# A minibinder against a RiboL-PSP-HEPN domain protein

The starting design is an 87-residue minibinder that rests two helices against a RiboL-PSP-HEPN domain-containing protein from Alphaproteobacteria. All structures and binding effects described here come from computation, not experiment.

Target sequence: MSDQPIIVAQLEYEGKELIHNDLISSAFNLKERIEKNMEKGERLGIGLDIMAAVTMTAFAFEAYLNFVGFKIIDDFEKYEREAGKKKRRRIMAALALKWDDEVRPFSTINRLISVRDAMAHGKPLYVKDEWEAVGTHNELEEQIRTYRKGIEERVTYDLLCEAYEDVEIIWRMMLKAGKIRYFDTLDGGSSGITFKSYA

Starting binder sequence: MEETEFEFSYSKDGDVSSLSLRVGKDGELEIEVDPDVDPDQAPLVKELKELKKLWKKYKGRDPFQQRRILEAVIEIIEELLEIKEKK

The predicted pose of the binder on its target:
């Protein structure tokens, strides 16, 4: 039990809360969990974790764009709700960066956003397939167990790795082009408690 | 993270400035900057103190953000050294 006296105080808080930090950290933590489980041969829940990590990576990319937009474009609030491709082009133009949809790291972004959009719409997919295969019973069981056709076929560990890497590359390109200090990208703030009286 | 230590010293005209960056076994970020009393450096030293506080927030909770904090610390240290070099 606490024996501290009850006081009346003025509390002050001034803060900078930048959601991109939480989003990319979430993607990182999920990716580490996936990789640890893969090293151990644990397969329970890996597909779900990959889906979540890809989603967080996509959200982090959008948050990175918004942060840079607010930092370097006057009145960016007018444009922050633009369609994603249009907003991206505006920011790239402001940074004088060339975006080439055919080459990494940019080409990966199209795949990432396409997968994110497909997940967000959540349409059911009904699949009926037949095929002949040769293998041991265990090999055939594994083949059918891992068979995916819809969004789950597109959401892979390889996509996660490429997307995470390429999102981070583009982030650093934008920071360099915009002359944005790493310090400015971090959360921050201050707080204080000023004693007034005992209650 | 295991203990990691970097130490730099710079001497010009008999004056010694030292800079050290260390993450101790207790996970605390230690930054020792001993610049001259130089008003051009004071804002950067304040930023290093803010990052030390932010490090405490993320210690044991978010190692990715701790890595990002170290990158910002290195950036600021480079800026401090650039100011020192120009004088």
């Amino acid at each position: 039990m606490s024996d501290q006296p009850i006081i009346v105080a003025q509390l002050e808080y001034e803060g900078k809360e930048l959601i991109h930090n939480d989003l990319i950290s979430s993607a990182f933590n999920l990716k580490e969990r996936i990789e640890k489980n893969m090293e151990k041969g644990e397969r329970l829940g890996i597909g779900l974790d990959i889906m979540a990590a890809v989603t967080m990576t996509a959200f982090a990319f959008e948050a990175y764009l918004n942060f840079v937009g607010f930092k370097i474009i006057d009145d960016f609030e007018k444009y922050e709700r633009e369609a994603g491709k249009k907003k991206r082009r505006r920011i790239m133009a402001a940074l004088a960066l060339k975006w080439d949809d055919e080459v990494r790291p940019f080409s990966t972004i199209n795949r990432l956003i396409s997968v994110r959009d497909a997940m967000a719409h959540g349409k059911p997919l009904y699949v009926k397939d037949e095929w002949e295969a040769v293998g041991t019973h265990n090999e055939l069981e594994e083949q059918i167990r891992t068979y995916r056709k819809g969004i789950e076929e597109r959401v892979t560990y390889d996509l996660l790795c490429e997307a995470y890497e390429d999102v981070e590359i583009i982030w650093r390109m934008m920071l360099k082009a915009g002359k944005i200090r790493y310090f400015d990208t971090l959360d921050g703030g201050s707080s204080g408690i000023t004693f007034k009286s005992y209650a | 993270m295991e203990e990691t230590e970097f130490e730099f010293s710079y001497s010009k005209d008999g004056d010694v400035s030292s800079l050290s960056l260390r993450v101790g076994k207790d996970g605390e970020l230690e930054i020792e900057v001993d610049p001259d009393v130089d008003p051009d450096q004071a804002p950067l030293v304040k930023e290093l103190k803010e990052l030390k506080k932010l490090w405490k927030k993320y210690k044991g909770r978010d190692p990715f953000q701790q890595r990002r904090i170290l990158e910002a610390v290195i950036e600021i240290i480079e800026e401090l050294l650039e100011i020192k070099e120009k004088k």

The binder's first helix lies along target Arg181, Phe183, Leu186 and Asp187. Its second helix runs from the target's helical patch at Asn21 to Phe28, past Glu168 and Arg172, to Arg181, Tyr182 and Phe183. Each variant makes one substitution in the parent sequence, meaning the best design so far, and is compared with it.

## The first helix and a strand away from the target

With E47D, predicted affinity falls. Like the original glutamate, aspartate forms a salt bridge with target Arg181 and packs against Phe183, so the contacts do not explain the loss. The side chain is one carbon shorter and may reach these partners less comfortably.

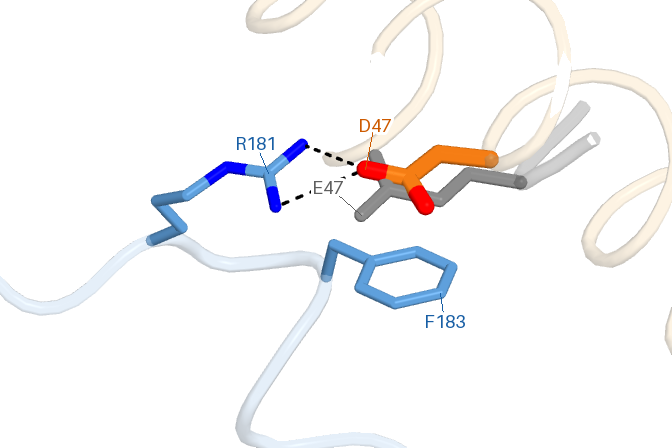
E47D beside target Arg181 and Phe183, with the old side chain in gray, the new in orange and target residues in blue. The close-ups each come from a single predicted structure, whose polar contacts are dashed; the description keeps to bonds found in a majority of the models.

The L21A variant is predicted to bind more tightly and becomes the parent sequence. This position lies on the binder's second strand, where neither leucine nor alanine makes lasting contact with the target. Any benefit is presumably indirect, perhaps through the binder's own packing.

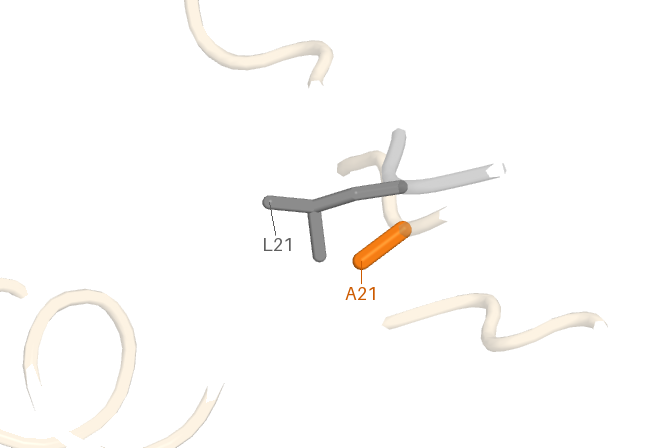
L21A, with no target residue near enough to show.

L54V lowers predicted affinity. Binder Leu54, on the first helix, lies against target Leu186 and Asp187, whereas valine only grazes Asp187. The shorter side chain apparently cannot reach its hydrophobic partner.

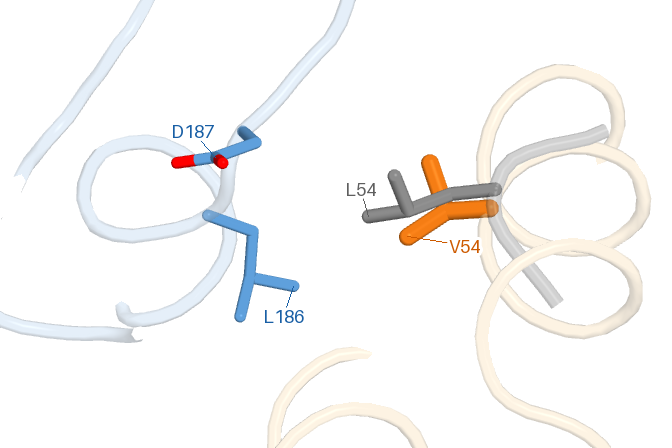
L54V with target Leu186 and Asp187.

E47M is predicted to bind much more weakly. Methionine rests against target Arg181 and Phe183 but has no charge for a salt bridge, and binder Glu75 also loses its hydrogen bond to the Phe183 backbone. Taken with the aspartate result, this suggests that position 47 needs both glutamate's charge and its length.

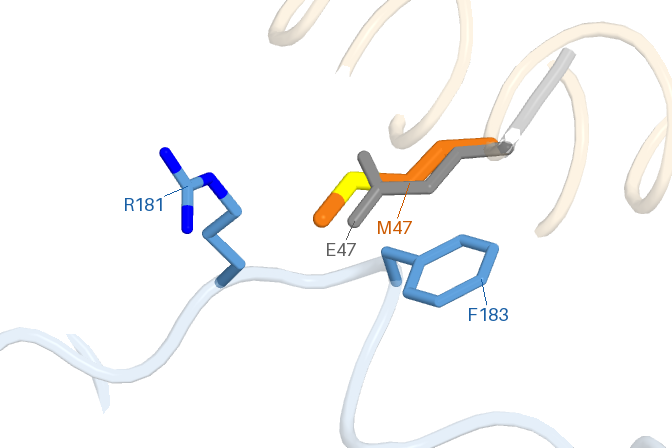
E47M with target Arg181 and Phe183.

## Both helices around target residues 181 to 188

With E75W, predicted affinity falls sharply. Binder Glu75, on the second helix, packs against target Arg181 and Tyr182 and hydrogen-bonds to the backbone of Tyr182 and Phe183. Tryptophan keeps the packing but loses those bonds. New contacts from binder Phe64 to target Ser25 and from binder Arg68 to target Tyr182 evidently do not compensate.

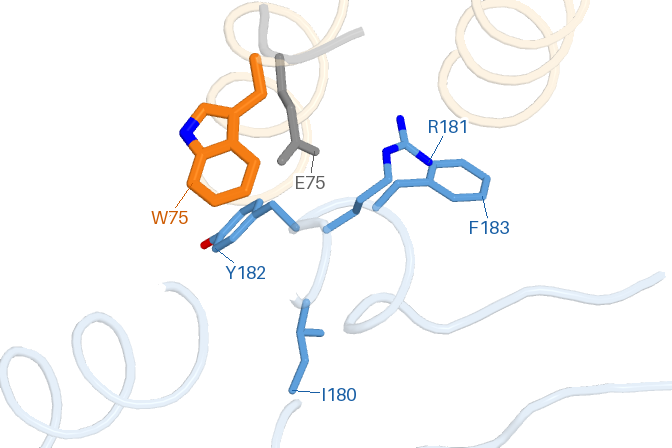
E75W with target Ile180, Arg181, Tyr182 and Phe183.

E71D leaves predicted affinity about the same, so the parent sequence stays. Either acid at this second-helix position pairs with target Arg172 and touches Tyr182. The shortening that is costly at binder position 47 seems tolerated here.

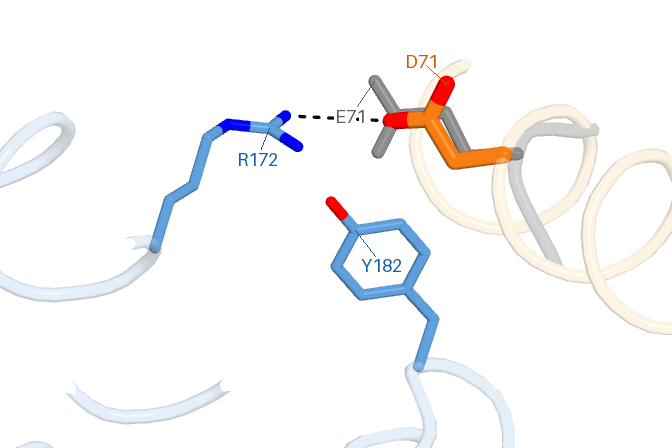
E71D with target Arg172 and Tyr182.

The L54F variant is predicted to bind more weakly. Phenylalanine keeps leucine's contacts with target Leu186 and Asp187 and adds Gly188, so lost contacts are not the explanation. Since smaller and larger residues both do worse, the site probably suits leucine's size and shape.

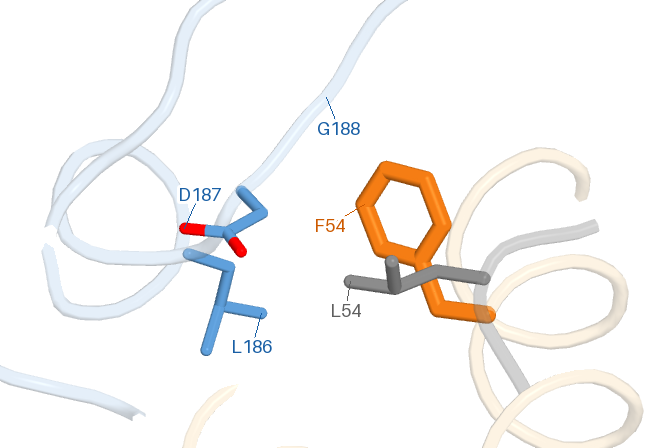
L54F with target Leu186, Asp187 and Gly188.

For E50R, predicted affinity drops steeply. On the first helix, binder Glu50 packs against target Phe183. Arginine instead hydrogen-bonds to the backbone of Phe183, Leu186 and Asp187 and touches Gly188, but brings its positive charge near target Lys16.

Elsewhere, binder Leu44, Phe64 and Arg68 gain contacts, while binder Glu47 loses its salt bridge, Leu51 leaves target Phe183 and Ala72 leaves target Tyr182. Repulsion and this rearrangement plausibly outweigh the new bonds.

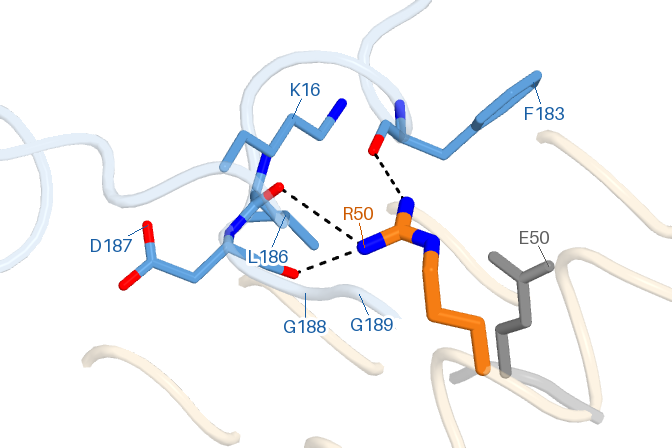
E50R with target Lys16, Phe183 and Leu186 through Gly189.

L51R is predicted to bind far more weakly. Binder Leu51, also on the first helix, sits against target Phe183. The variant cannot be placed on the target with confidence, so its contacts are unknown. Burying a charge in a hydrophobic spot is a likely cause.

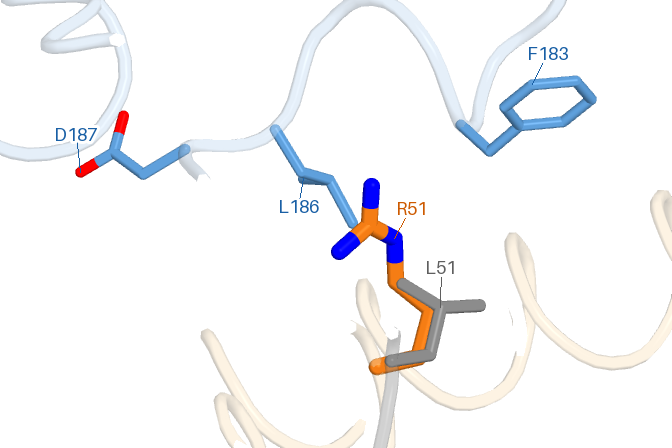
L51R with target Phe183, Leu186 and Asp187.

E47D, now made in the parent sequence carrying L21A, again lowers predicted affinity. Aspartate retains the contacts with target Arg181 and Phe183, but this time binder Glu75 loses its bond to the Phe183 backbone. Glutamate is thus favored in both backgrounds.

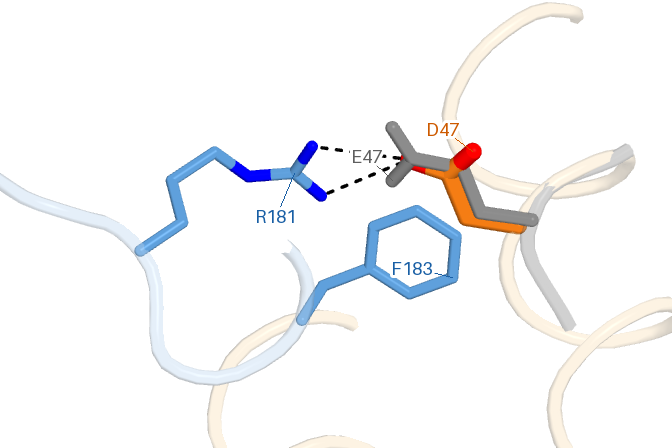
E47D in the L21A background, with target Arg181 and Phe183.

## The face of the second helix

R67I makes little difference to predicted affinity and is not kept. In the parent sequence, binder Arg67 leans on target Phe28, while isoleucine has no persistent partner on the target. That contact appears to contribute little.

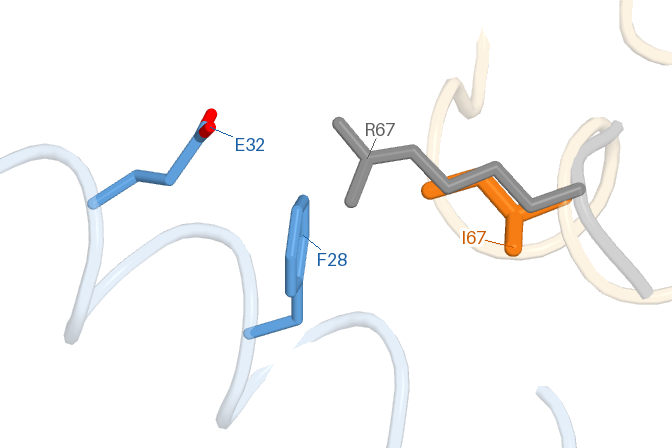
R67I with target Phe28 and Glu32.

With R68W, predicted affinity is essentially unchanged, and arginine stays. Binder Arg68 forms a salt bridge with target Glu168 but sits near the like charge of Arg172. Tryptophan exchanges both for packing against target Glu168, Trp171, Arg172 and Tyr182.

Meanwhile, binder Arg67 takes over the Glu168 salt bridge, binder Pro63 meets target Phe28, and binder Glu75 loses its bond to the target's Phe183 backbone. The gains and losses seem to cancel.

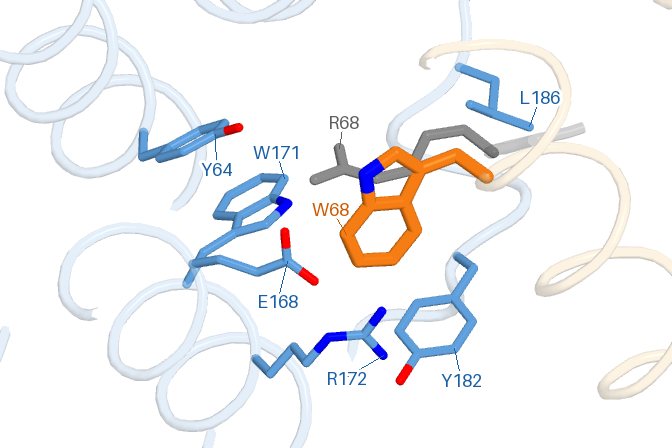
R68W with target Tyr64, Glu168, Trp171, Arg172, Tyr182 and Leu186.

The E75Y variant is predicted to bind much more weakly. Tyrosine packs only against target Tyr182, giving up glutamate's contact with Arg181 and its backbone hydrogen bonds, although binder Arg68 and Glu71 make new contacts with Tyr182. As with tryptophan, an aromatic ring seems a poor replacement for a carboxylate that can accept bonds from backbone amides.

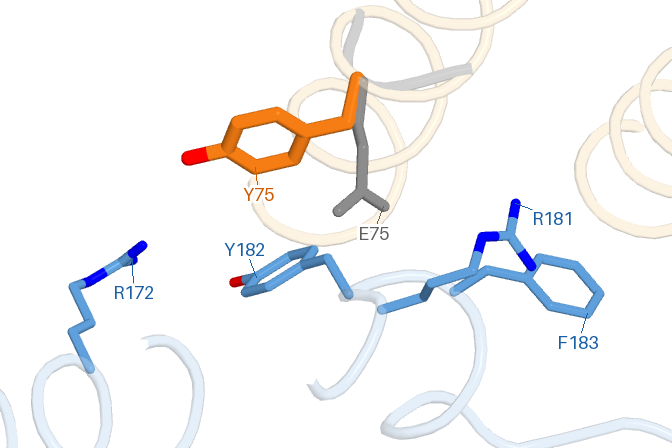
E75Y with target Arg172, Arg181, Tyr182 and Phe183.

## The rim near target Arg181

With L44V, predicted affinity falls. Binder Leu44, on the first helix, only brushes target Arg181, and valine makes no regular contact. So small a change hardly explains the result, though valine's weaker preference for helices may contribute.

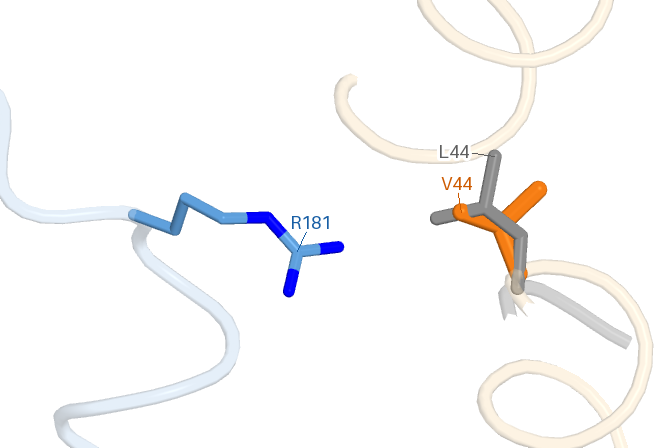
L44V with target Arg181.

E79H leaves predicted affinity roughly level and is not carried forward. Binder Glu79, on the second helix, forms a salt bridge with target Arg181, and histidine has no stable contact with the target. This bridge appears more dispensable than the one binder Glu47 makes to the same arginine.

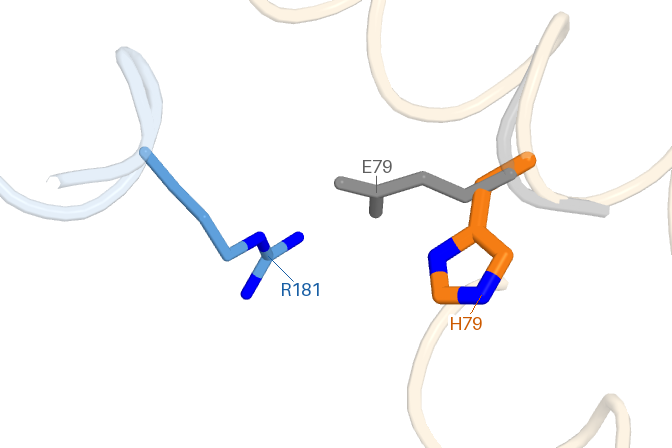
E79H with target Arg181.

## Along the second helix, between target Asn21 and Phe183

For Q65R, predicted affinity rises, and the substitution joins L21A in the parent sequence. Binder Gln65 packs against target Asn21 and hydrogen-bonds to its backbone and to Ser25. Arginine keeps the Asn21 contacts and trades the Ser25 bond for salt bridges with target Asp22 and Asp187. Its long, positive side chain likely suits these acids, which are distant in sequence but close in space.

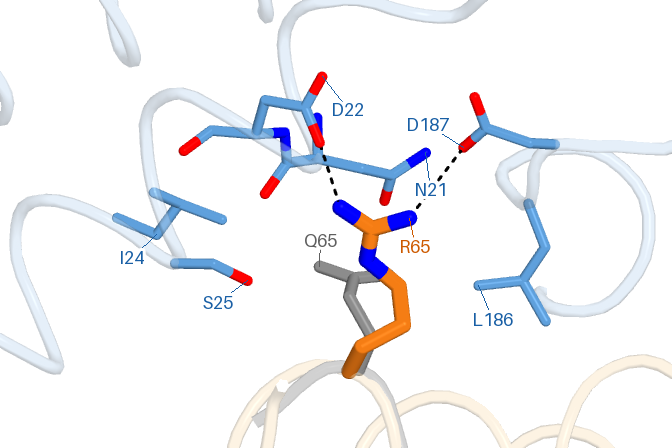
Q65R with target Asn21, Asp22, Ile24, Ser25, Leu186 and Asp187.

E75P is predicted to bind more weakly. Proline makes only glancing contact with target Tyr182, and binder Glu79 loses its salt bridge to target Arg181. Proline may also distort the helix, but the feature it shares with both aromatic replacements is the loss of glutamate's hydrogen bonds to the target backbone.

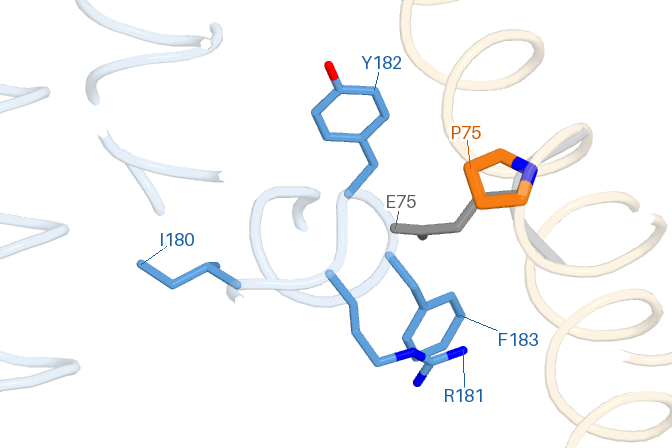
E75P with target Ile180, Arg181, Tyr182 and Phe183.

F64L has no clear effect on predicted affinity, so phenylalanine remains. In the parent sequence, binder Phe64 covers target Ile24, Ser25, Phe28 and Tyr164. Leucine reaches only Ile24 and Phe28, suggesting that this hydrophobic pair supplies most of the useful packing.

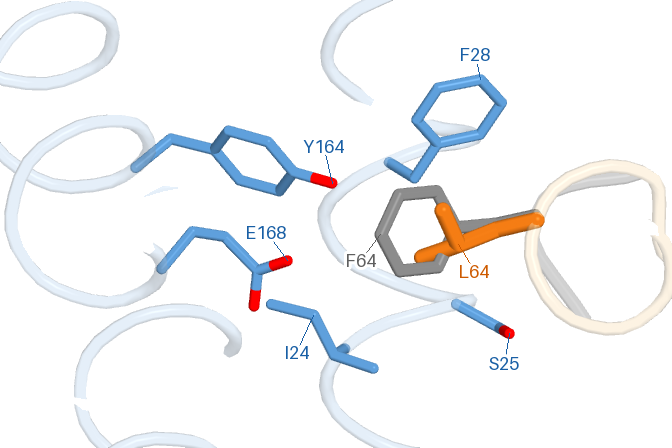
F64L with target Ile24, Ser25, Phe28, Tyr164 and Glu168.

## The whole interface

The best design carries L21A and Q65R. It is predicted to bind more tightly than the starting design, and its interface is modelled with confidence.

Final binder sequence: MEETEFEFSYSKDGDVSSLSARVGKDGELEIEVDPDVDPDQAPLVKELKELKKLWKKYKGRDPFRQRRILEAVIEIIEELLEIKEKK

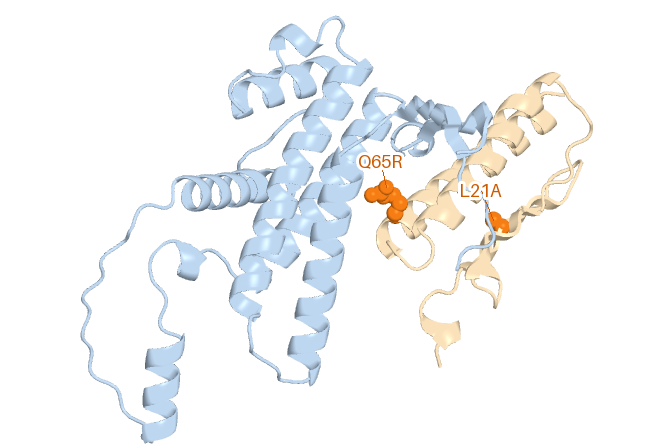
The final complex, with the target in pale blue, the binder in pale orange and the side chains changed from the start as orange spheres.

The predictions favor a binder that grips the target from Arg181 to Asp187. They prefer glutamate at binder position 75 for the backbone of target Tyr182 and Phe183, and at position 47 for target Arg181. Binder Glu50 and Leu51 pack against target Phe183, and binder Leu54 fits against target Leu186. Arginine is favored at binder position 65, facing target Asp22 and Asp187, as are Ala21 and Leu44 in the binder, for less evident reasons.

There is more freedom elsewhere in the binder. Position 64 accepts phenylalanine or leucine, 68 arginine or tryptophan, and 71 either acid, while the contacts from 67 and 79 can each be lost with little predicted cost.

The models argue against arginine at binder position 50 or 51, aromatic residues or proline at 75, a shorter or uncharged side chain at 47, valine at 44, and valine or phenylalanine at 54.